The target was N-(5'-phosphoribosyl)anthranilate isomerase from Pseudomonas.

Target sequence: MTSTRLPSKLNVTWRVSRTECVIMPVPRGLIKVCGVRSLEDVQACVEAGADMIGLVMVPGSKRQLLEHQALVLRERIAGDAQVVGVFMDQPWDEVRRLSEVLALDHVQLHGSESGQQWEQLGRCTIRRIKPACYHVGCQEPTILPLVDAGAGDGVALDWPPGVSYPDALIAGGLTVNSVGALIRQLKPLGVDVSSGVEAQPGIKSARLIHEFCASARAAFQQI

Starting minibinder sequence: SKEEIELLGRRALRFLRRRARINKRYGKRYLRQEKRLGNMSKKEEREFKKYMKEFEKEFKKAEKELKKEFAQELKEYEKRERQ

Here is the predicted structure of the unmutated complex.
Amino acid sequence: MTSTRLPSKLNVTWRVSRTECVIMPVPRGLIKVCGVRSLEDVQACVEAGADMIGLVMVPGSKRQLLEHQALVLRERIAGDAQVVGVFMDQPWDEVRRLSEVLALDHVQLHGSESGQQWEQLGRCTIRRIKPACYHVGCQEPTILPLVDAGAGDGVALDWPPGVSYPDALIAGGLTVNSVGALIRQLKPLGVDVSSGVEAQPGIKSARLIHEFCASARAAFQQI
Amino acid sequence: SKEEIELLGRRALRFLRRRARINKRYGKRYLRQEKRLGNMSKKEEREFKKYMKEFEKEFKKAEKELKKEFAQELKEYEKRERQ
Repeated sequence: MTSTRLPSKLNVTWRVSRTECVIMPVPRGLIKVCGVRSLEDVQACVEAGADMIGLVMVPGSKRQLLEHQALVLRERIAGDAQVVGVFMDQPWDEVRRLSEVLALDHVQLHGSESGQQWEQLGRCTIRRIKPACYHVGCQEPTILPLVDAGAGDGVALDWPPGVSYPDALIAGGLTVNSVGALIRQLKPLGVDVSSGVEAQPGIKSARLIHEFCASARAAFQQI
Repeated sequence: SKEEIELLGRRALRFLRRRARINKRYGKRYLRQEKRLGNMSKKEEREFKKYMKEFEKEFKKAEKELKKEFAQELKEYEKRERQ
């Protein structure tokens, strides 16, 4: 069995639209910076070469953006960085509407969202799961698992020994100092960072963003 | 308004073109990585390159369809303004 889900010789005329994005197999070495809240944060991410920028729209989050704030940041994300909207247990209609208004490349579902309607929302869906729930090759082609080992306070829990995550982003307490070793150990598809590049909760540091991206990139080139 | 329809059309077209660039870049990175790791035969490489070309054709078709959709909306808007 190949490590990728390449289309067969069957017709690949399936749709390319604003709401049903078709994506090539995802390359290894993706770097996501989540919880971006200011234009300075956006600039740092773009300059550092982050592949994905996360806009958190979860009510009550320290990193929450209101719709108008997210739109301002979205308009300034230059280049080819992909834009991810982060949601948690919000109504399907609202998530769909925001995904269209903000022209999101991905929708990240952090809660207990279930049901086939979420597949129709976006074939570019990121699903937060716990390490115990990860199994190699068990994901739909349009769903990108984000394996989160965090306890919700920026502190990483233990990663199961001897397990690798070739089809997933890894998250949970990653820092400039830890990301290289974790990439070498876990061999993930990509990494996701939020608090580990903050000077204070909810306040990103451009220096840490640059250092994180450089460290992650160097480690990905070694594996 | 006419200006709103034109603005929406330009934004949608820009987004679609950006998606095409990202997908092409991702496909090239993926192919390079799999070749480096020895995970791709010559046959599989040819199949993947064919897949990338088919995908580019679909983006071009979608671009044409999008342009037609907004052109039709402008035509219908102008017809209503005359009535």

All structures and binding effects described here were computed, and only experiments could confirm them.

The first mutant was L16P, in the binder's first helix, where the leucine only grazed target V16. The L16P variant was predicted to bind worse and was dropped. Proline made no lasting contact, the binder shifted, and its N23 lost a hydrogen bond to the backbone of target M24. Proline lacks the amide hydrogen that a helix relies on, so it probably distorted the binding helix.

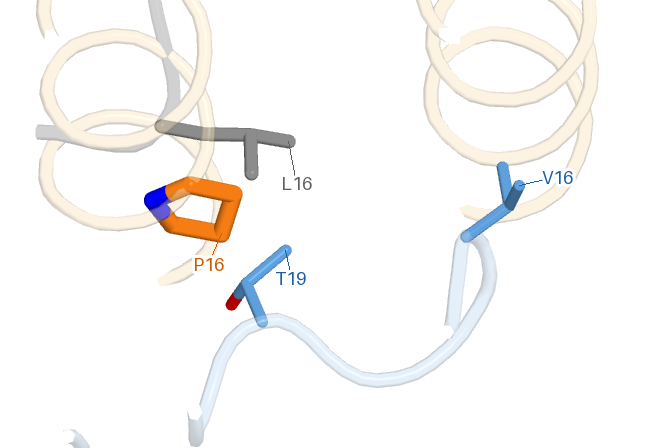
L16P beside target V16 and T19, with the old side chain gray, the new one orange and target residues blue. In every panel, a dashed line is a polar contact in that particular model; the text goes by what most predictions agree on, which may be fewer bonds.

I22V shortened a first-helix residue that rested against target D80 and Q82. Applied to the incumbent, still the starting design, it was computed to be binding-neutral and was not kept. Valine held on to Q82 but left D80, suggesting that the extra carbon contributed little here.

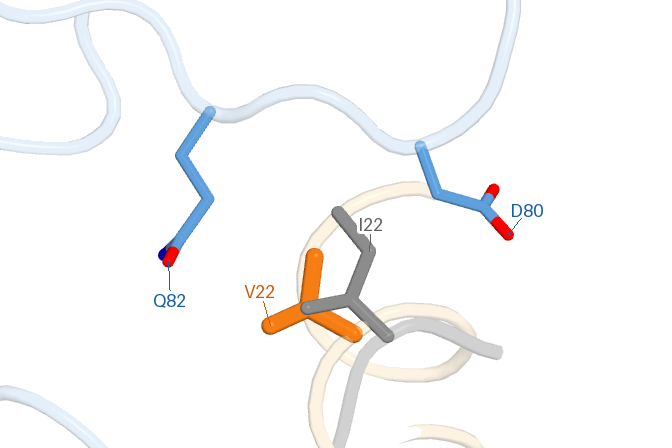
I22V with target D80 and Q82.

L37N replaced a first-helix leucine that brushed target R28 and I223. The prediction flagged it as probably indistinguishable from the incumbent, and leucine stayed. Asparagine still skimmed R28, so this position seemed too peripheral for its polarity to matter.

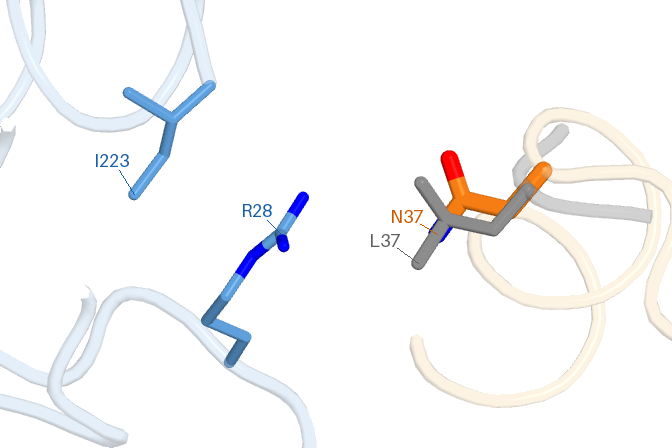
L37N near target R28 and I223.

R25F+Y26E+F48Q changed both helices. Binder R25 had formed a salt bridge with target D80, Y26 had lain against target P27, L30 and Q82, and second-helix F48 had touched target L6 and P25. The binder was now expected to engage far less readily, and the edits were discarded. No reliable bound arrangement emerged. Removing a salt bridge and two aromatic contacts was a plausible cause, though no single edit could be blamed.

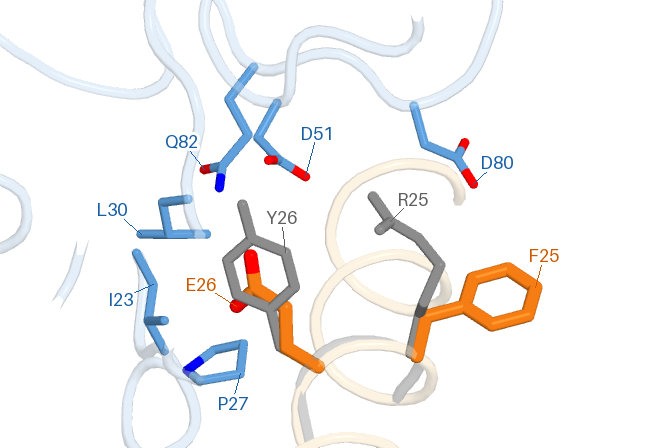
Y26E+R25F laid onto the earlier design's pose, near target P27, L30, D80 and Q82.

In R19K+Y26W+F55M, binder R19 had touched target C21 and paired with D105, Y26 had hydrogen-bonded to target Q82, and second-helix F55 had met target W14, V22 and M24. Predicted target engagement improved, making this mutant the incumbent. Tryptophan gave up the hydrogen bond but added target V26 and M52 to the tyrosine's partners, while K19 made only glancing contacts and M55 none that lasted. Binder R11 and R14 gained salt bridges to target E75. The broader ring or the new charge pairs might have helped, but the credit belonged to the set.

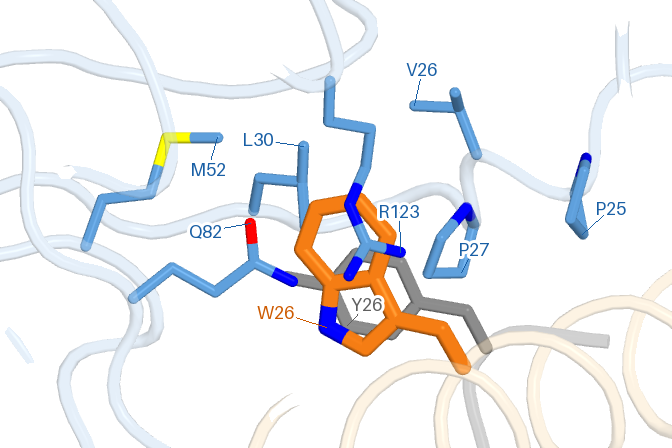
Y26W among target V26, P27, L30, M52 and Q82.

N23F replaced a first-helix asparagine that by then hydrogen-bonded to target R123. Given this edit, the binder was predicted to bind better, and it became the incumbent. Phenylalanine settled against target V22 and M24, and the binder shifted, bringing its K19 and I22 onto target W14. An aromatic ring probably suited this nonpolar patch better than a small amide.

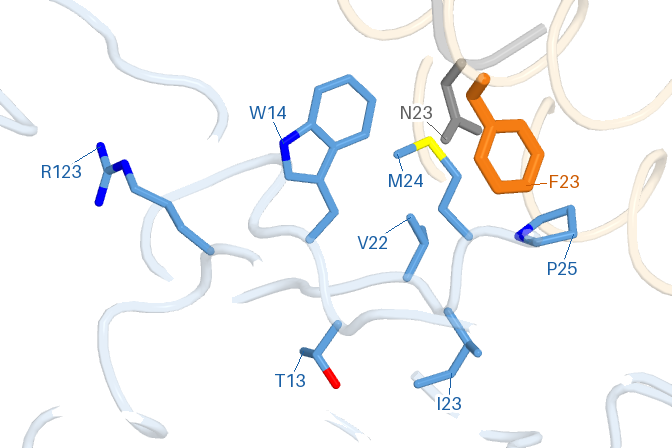
N23F with target W14, V22, M24 and R123.

R11G removed a first-helix arginine that paired with target E75 and hydrogen-bonded to the backbone of V101. The variant was modelled to bind worse and was dropped. Glycine had no stable contact, and binder R14 also lost its bridge to E75. The lost charge pairs, perhaps with glycine's tendency to loosen helices, likely outweighed a new bridge from binder E44 to target R5.

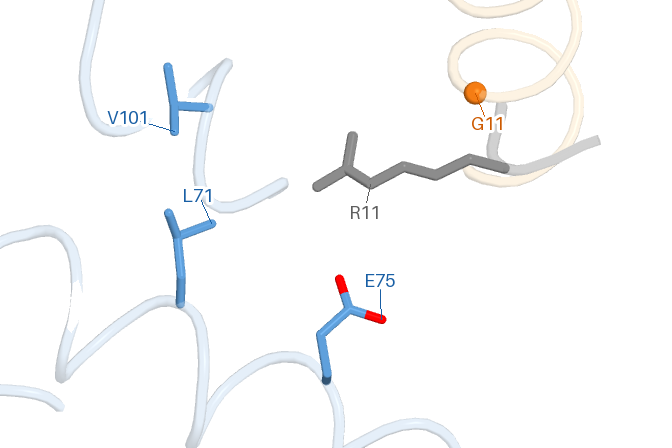
R11G near target L71, E75 and V101.

A62G took away a second-helix methyl group that sat against target V16. Applied to the incumbent, it was predicted to disfavor binding, so alanine stayed. Glycine only brushed target V16 and S17. The edit probably cost both a small hydrophobic contact and some helix stability.

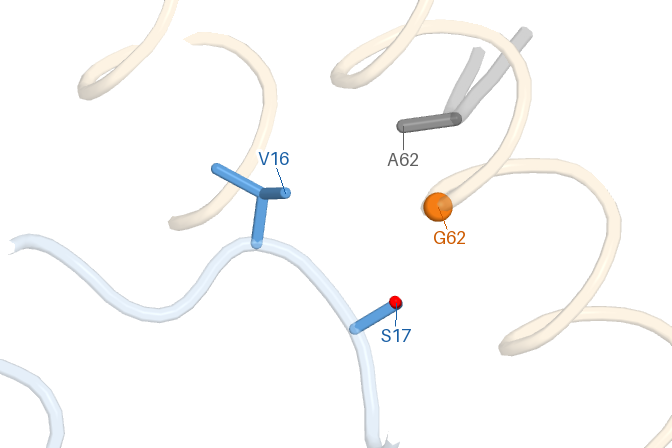
A62G beside target V16 and S17.

F23H+W26Y+E58F altered binder F23, on target V22 and M24; W26, on the patch around target P27 and L30; and second-helix E58, near the like-charged target E20. It was flagged in the prediction as probably looser than the incumbent and was set aside. Histidine kept only M24, tyrosine traded some reach for a hydrogen bond to target Q82, and F58 met target V16, E20 and V22. The more polar ring at position 23 was a possible cause, though it was not tested alone.

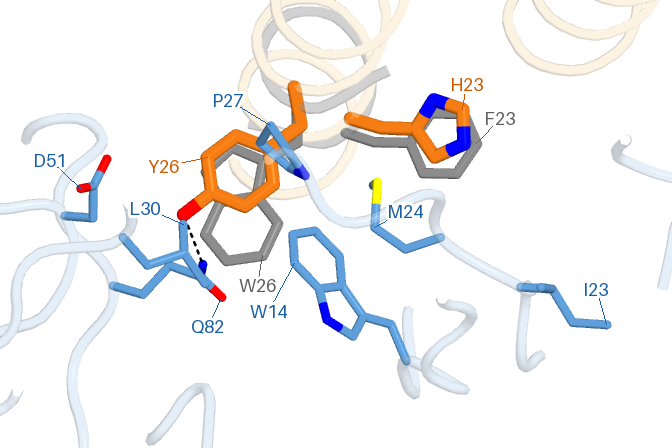
W26Y+F23H with target M24, P27, L30 and Q82.

In L16Y+K19R+A62M, binder L16 and A62 had both touched target V16, while K19 had lain on target W14 and bonded to the backbone of R15. The binder was expected to bind as before, and the incumbent stood. Tyrosine only grazed V16, methionine reached V16 and target E20, and arginine kept W14 but approached the positive target R123. Small gains and losses may have cancelled.

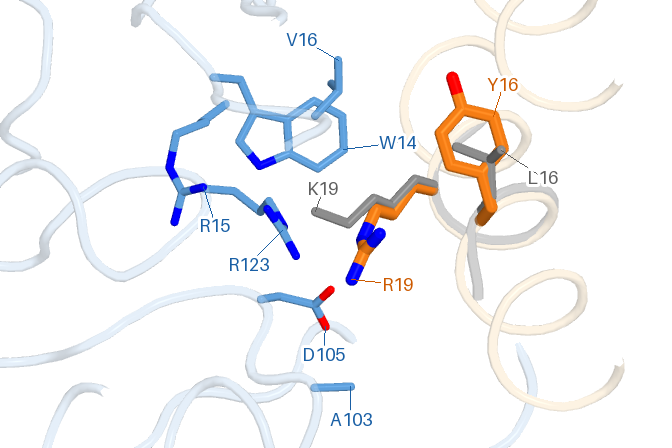
K19R+L16Y near target W14, R15, V16 and R123.

K19M put an uncharged chain of similar length in place of that lysine on target W14 and R15. Computed target engagement fell far below the incumbent's, and lysine was retained. The mutant could not be placed reliably on the target, so no contacts explained the fall. Since arginine had been tolerated here, positive charge or hydrogen bonding seemed to matter.

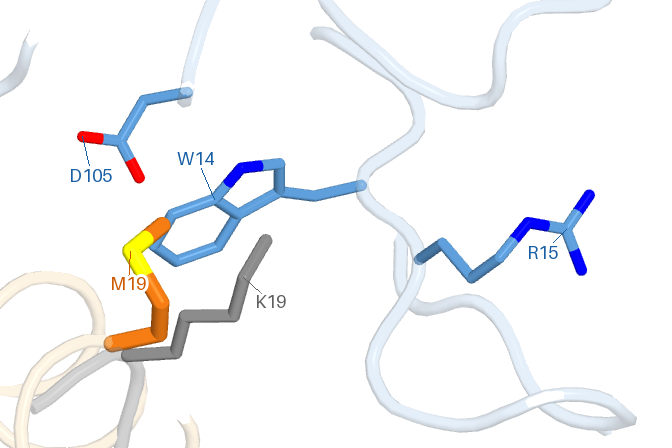
K19M laid onto the earlier design's pose, with target W14, R15 and D105.

F23R exchanged the binder's ring on target V22 and M24 for a charged chain. Given this edit, the binder was predicted to bind worse, so F23 remained. Arginine touched target C21 and M24, but the binder moved and its K19 lost hold of target W14 and R15. This supported a preference for a nonpolar ring at position 23.

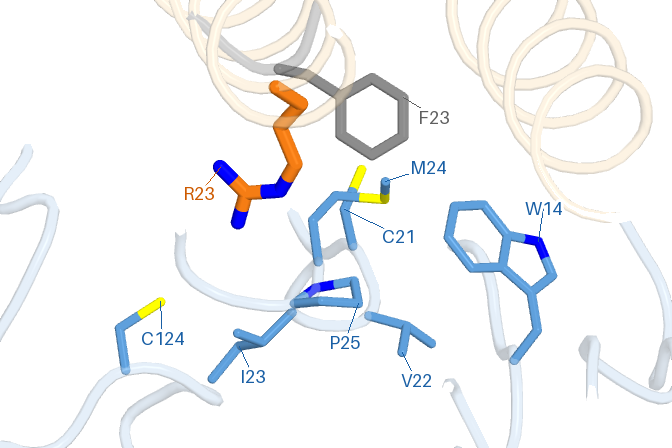
F23R among target W14, C21, V22 and M24.

E44Y changed a second-helix glutamate that scarcely reached target P7. The variant was computed to bind worse and was dropped. Tyrosine was just as marginal against P7, while the distant binder residues R11, R14 and F15 lost contacts with target V101, E75 and R74, respectively. Nothing at the edited position explained the result.

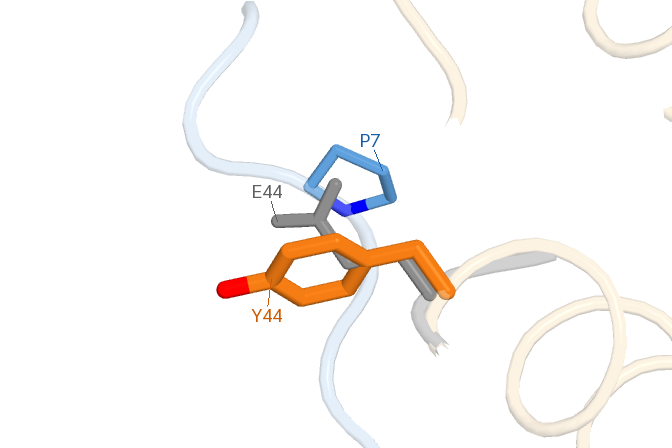
E44Y beside target P7.

K19L+I22R+F59W replaced binder K19, on target W14 and R15; I22, on target W14, D80 and Q82; and second-helix F59, on target V16 and V22. Applied to the incumbent, the set was modelled to disfavor binding and was rejected. The binder docked differently, with L19 on target V26, R22 paired with target D51 and W59 on target M24. Replacing two partners of W14 may have undermined the earlier arrangement.

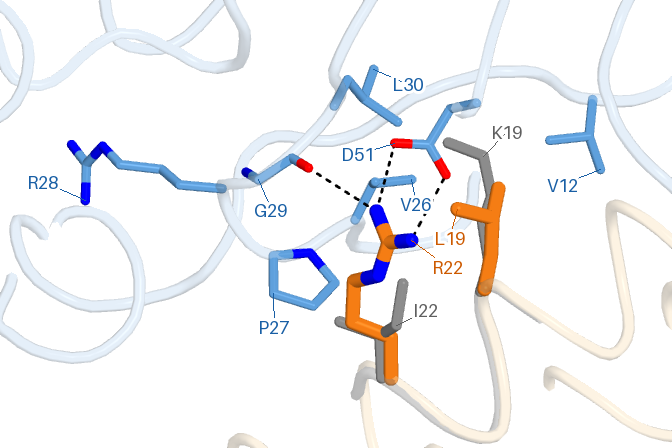
I22R+K19L with the old binder laid onto the new pose, near target V26, P27, G29 and D51.

R18S shortened a first-helix arginine that paired with target D105 and bonded to the backbone of A81, but also lay near the positive target R74. The prediction flagged it as probably tighter, and it became the incumbent. Serine fitted against target A78 and hydrogen-bonded to the backbone of G79, while binder K19 took over the bridge to D105. The small side chain likely eased crowding and repulsion at this position without leaving D105 unpaired.

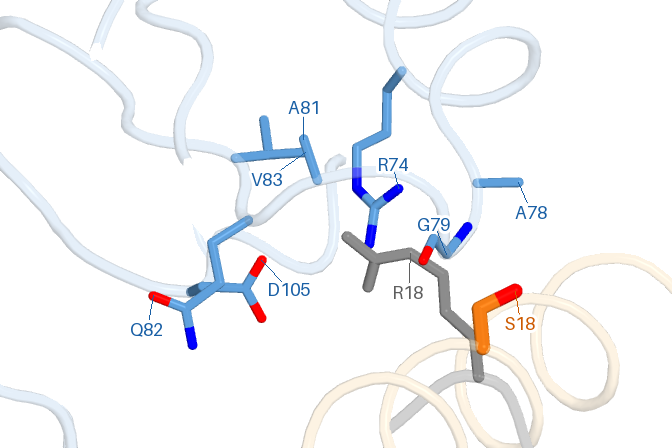
R18S with target R74, A78, G79, A81 and D105.

R11G was then tried in this new background, where the arginine lay against target L71 and paired with E75. The binder was now predicted to bind far less readily, so R11 stayed. Glycine again held no contact, binder F15 lost target R74 and E75, and S18 left target A78. The arginine appeared to anchor this whole stretch of helix.

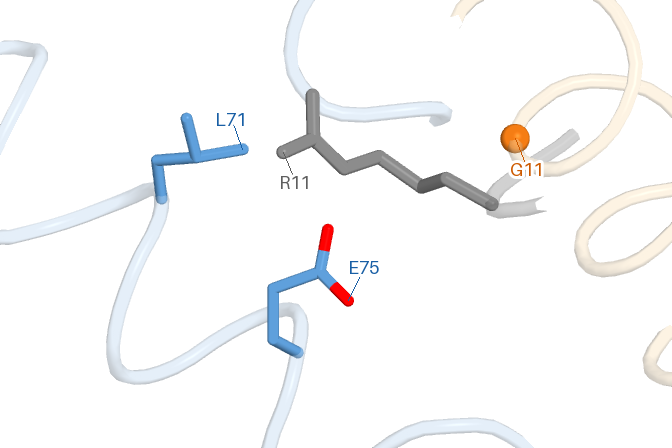
R11G beside target L71 and E75.

W26Y, on its own, replaced the binder tryptophan that covered target M24, V26, P27, L30 and Q82. Modelled target engagement was comparable to the incumbent's, and tryptophan was kept. Tyrosine lost V26 but hydrogen-bonded to Q82, apparently an even trade. That made it less likely that the choice between these rings had decided the earlier combined mutants.

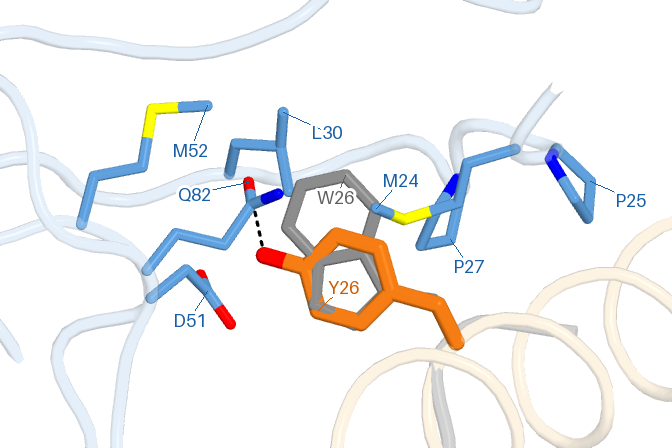
W26Y among target M24, P27, L30 and Q82.

In I22V+E54D+E58I, binder I22 had touched target W14, G79 and Q82, while on the second helix E54 had grazed target T4 and E58 had sat near target E20. Given these edits, the binder was expected to bind worse, and none was kept. Valine lost W14, aspartate had no lasting partner, and isoleucine met target E20 and V22. I22V had been neutral before position 22 reached W14, so losing that contact might have mattered here, although the other edits could not be excluded.

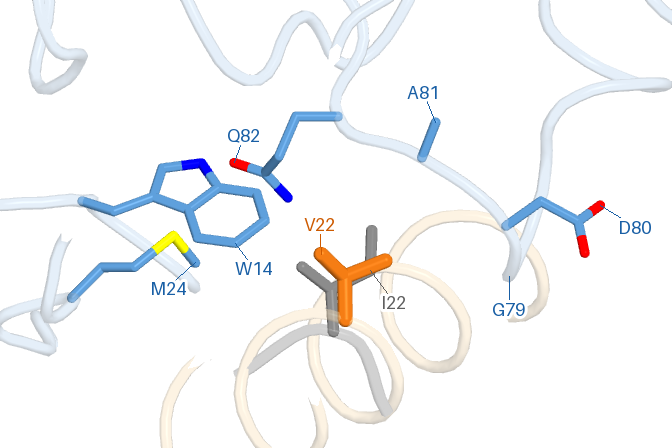
I22V with target W14, G79 and Q82.

The best design overall carried R18S+R19K+N23F+Y26W+F55M and was predicted to bind far better than the start, with a confidently modelled interface.

Final sequence: SKEEIELLGRRALRFLRSKARIFKRWGKRYLRQEKRLGNMSKKEEREFKKYMKEMEKEFKKAEKELKKEFAQELKEYEKRERQ

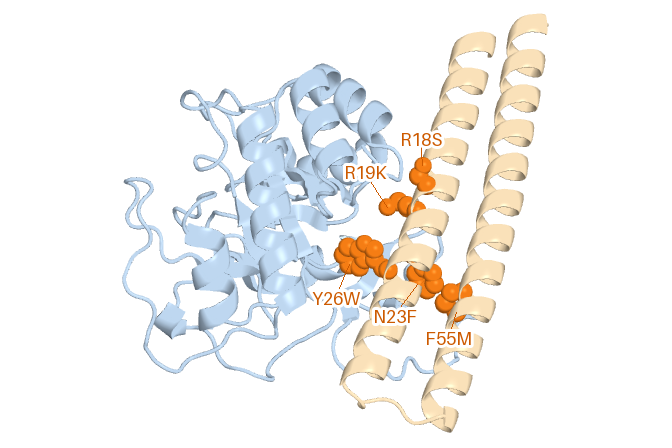
The whole final complex, with the target pale blue, the binder pale orange and side chains that differ from the start as orange spheres.

The predictions favored a binder whose first helix carried most of the interface. Toward one end, they favored arginine at 11, joining R14 on target E75, a small polar residue at 18 against target A78 and G79, and a positive side chain at 19 near target W14 and D105. The middle suited isoleucine at 22 and phenylalanine at 23 around target W14, V22 and M24, with either tryptophan or tyrosine at 26 over target P27 and L30. The second helix added nonpolar support through F48 and F59, though neither was tested alone.

The predictions disfavored proline at binder position 16, glycine at 11 or 62, an uncharged chain at 19, a polar or charged residue at 23, and tyrosine at 44. They also weighed heavily against giving up the binder's R25 and the rings at 26 and 48 together.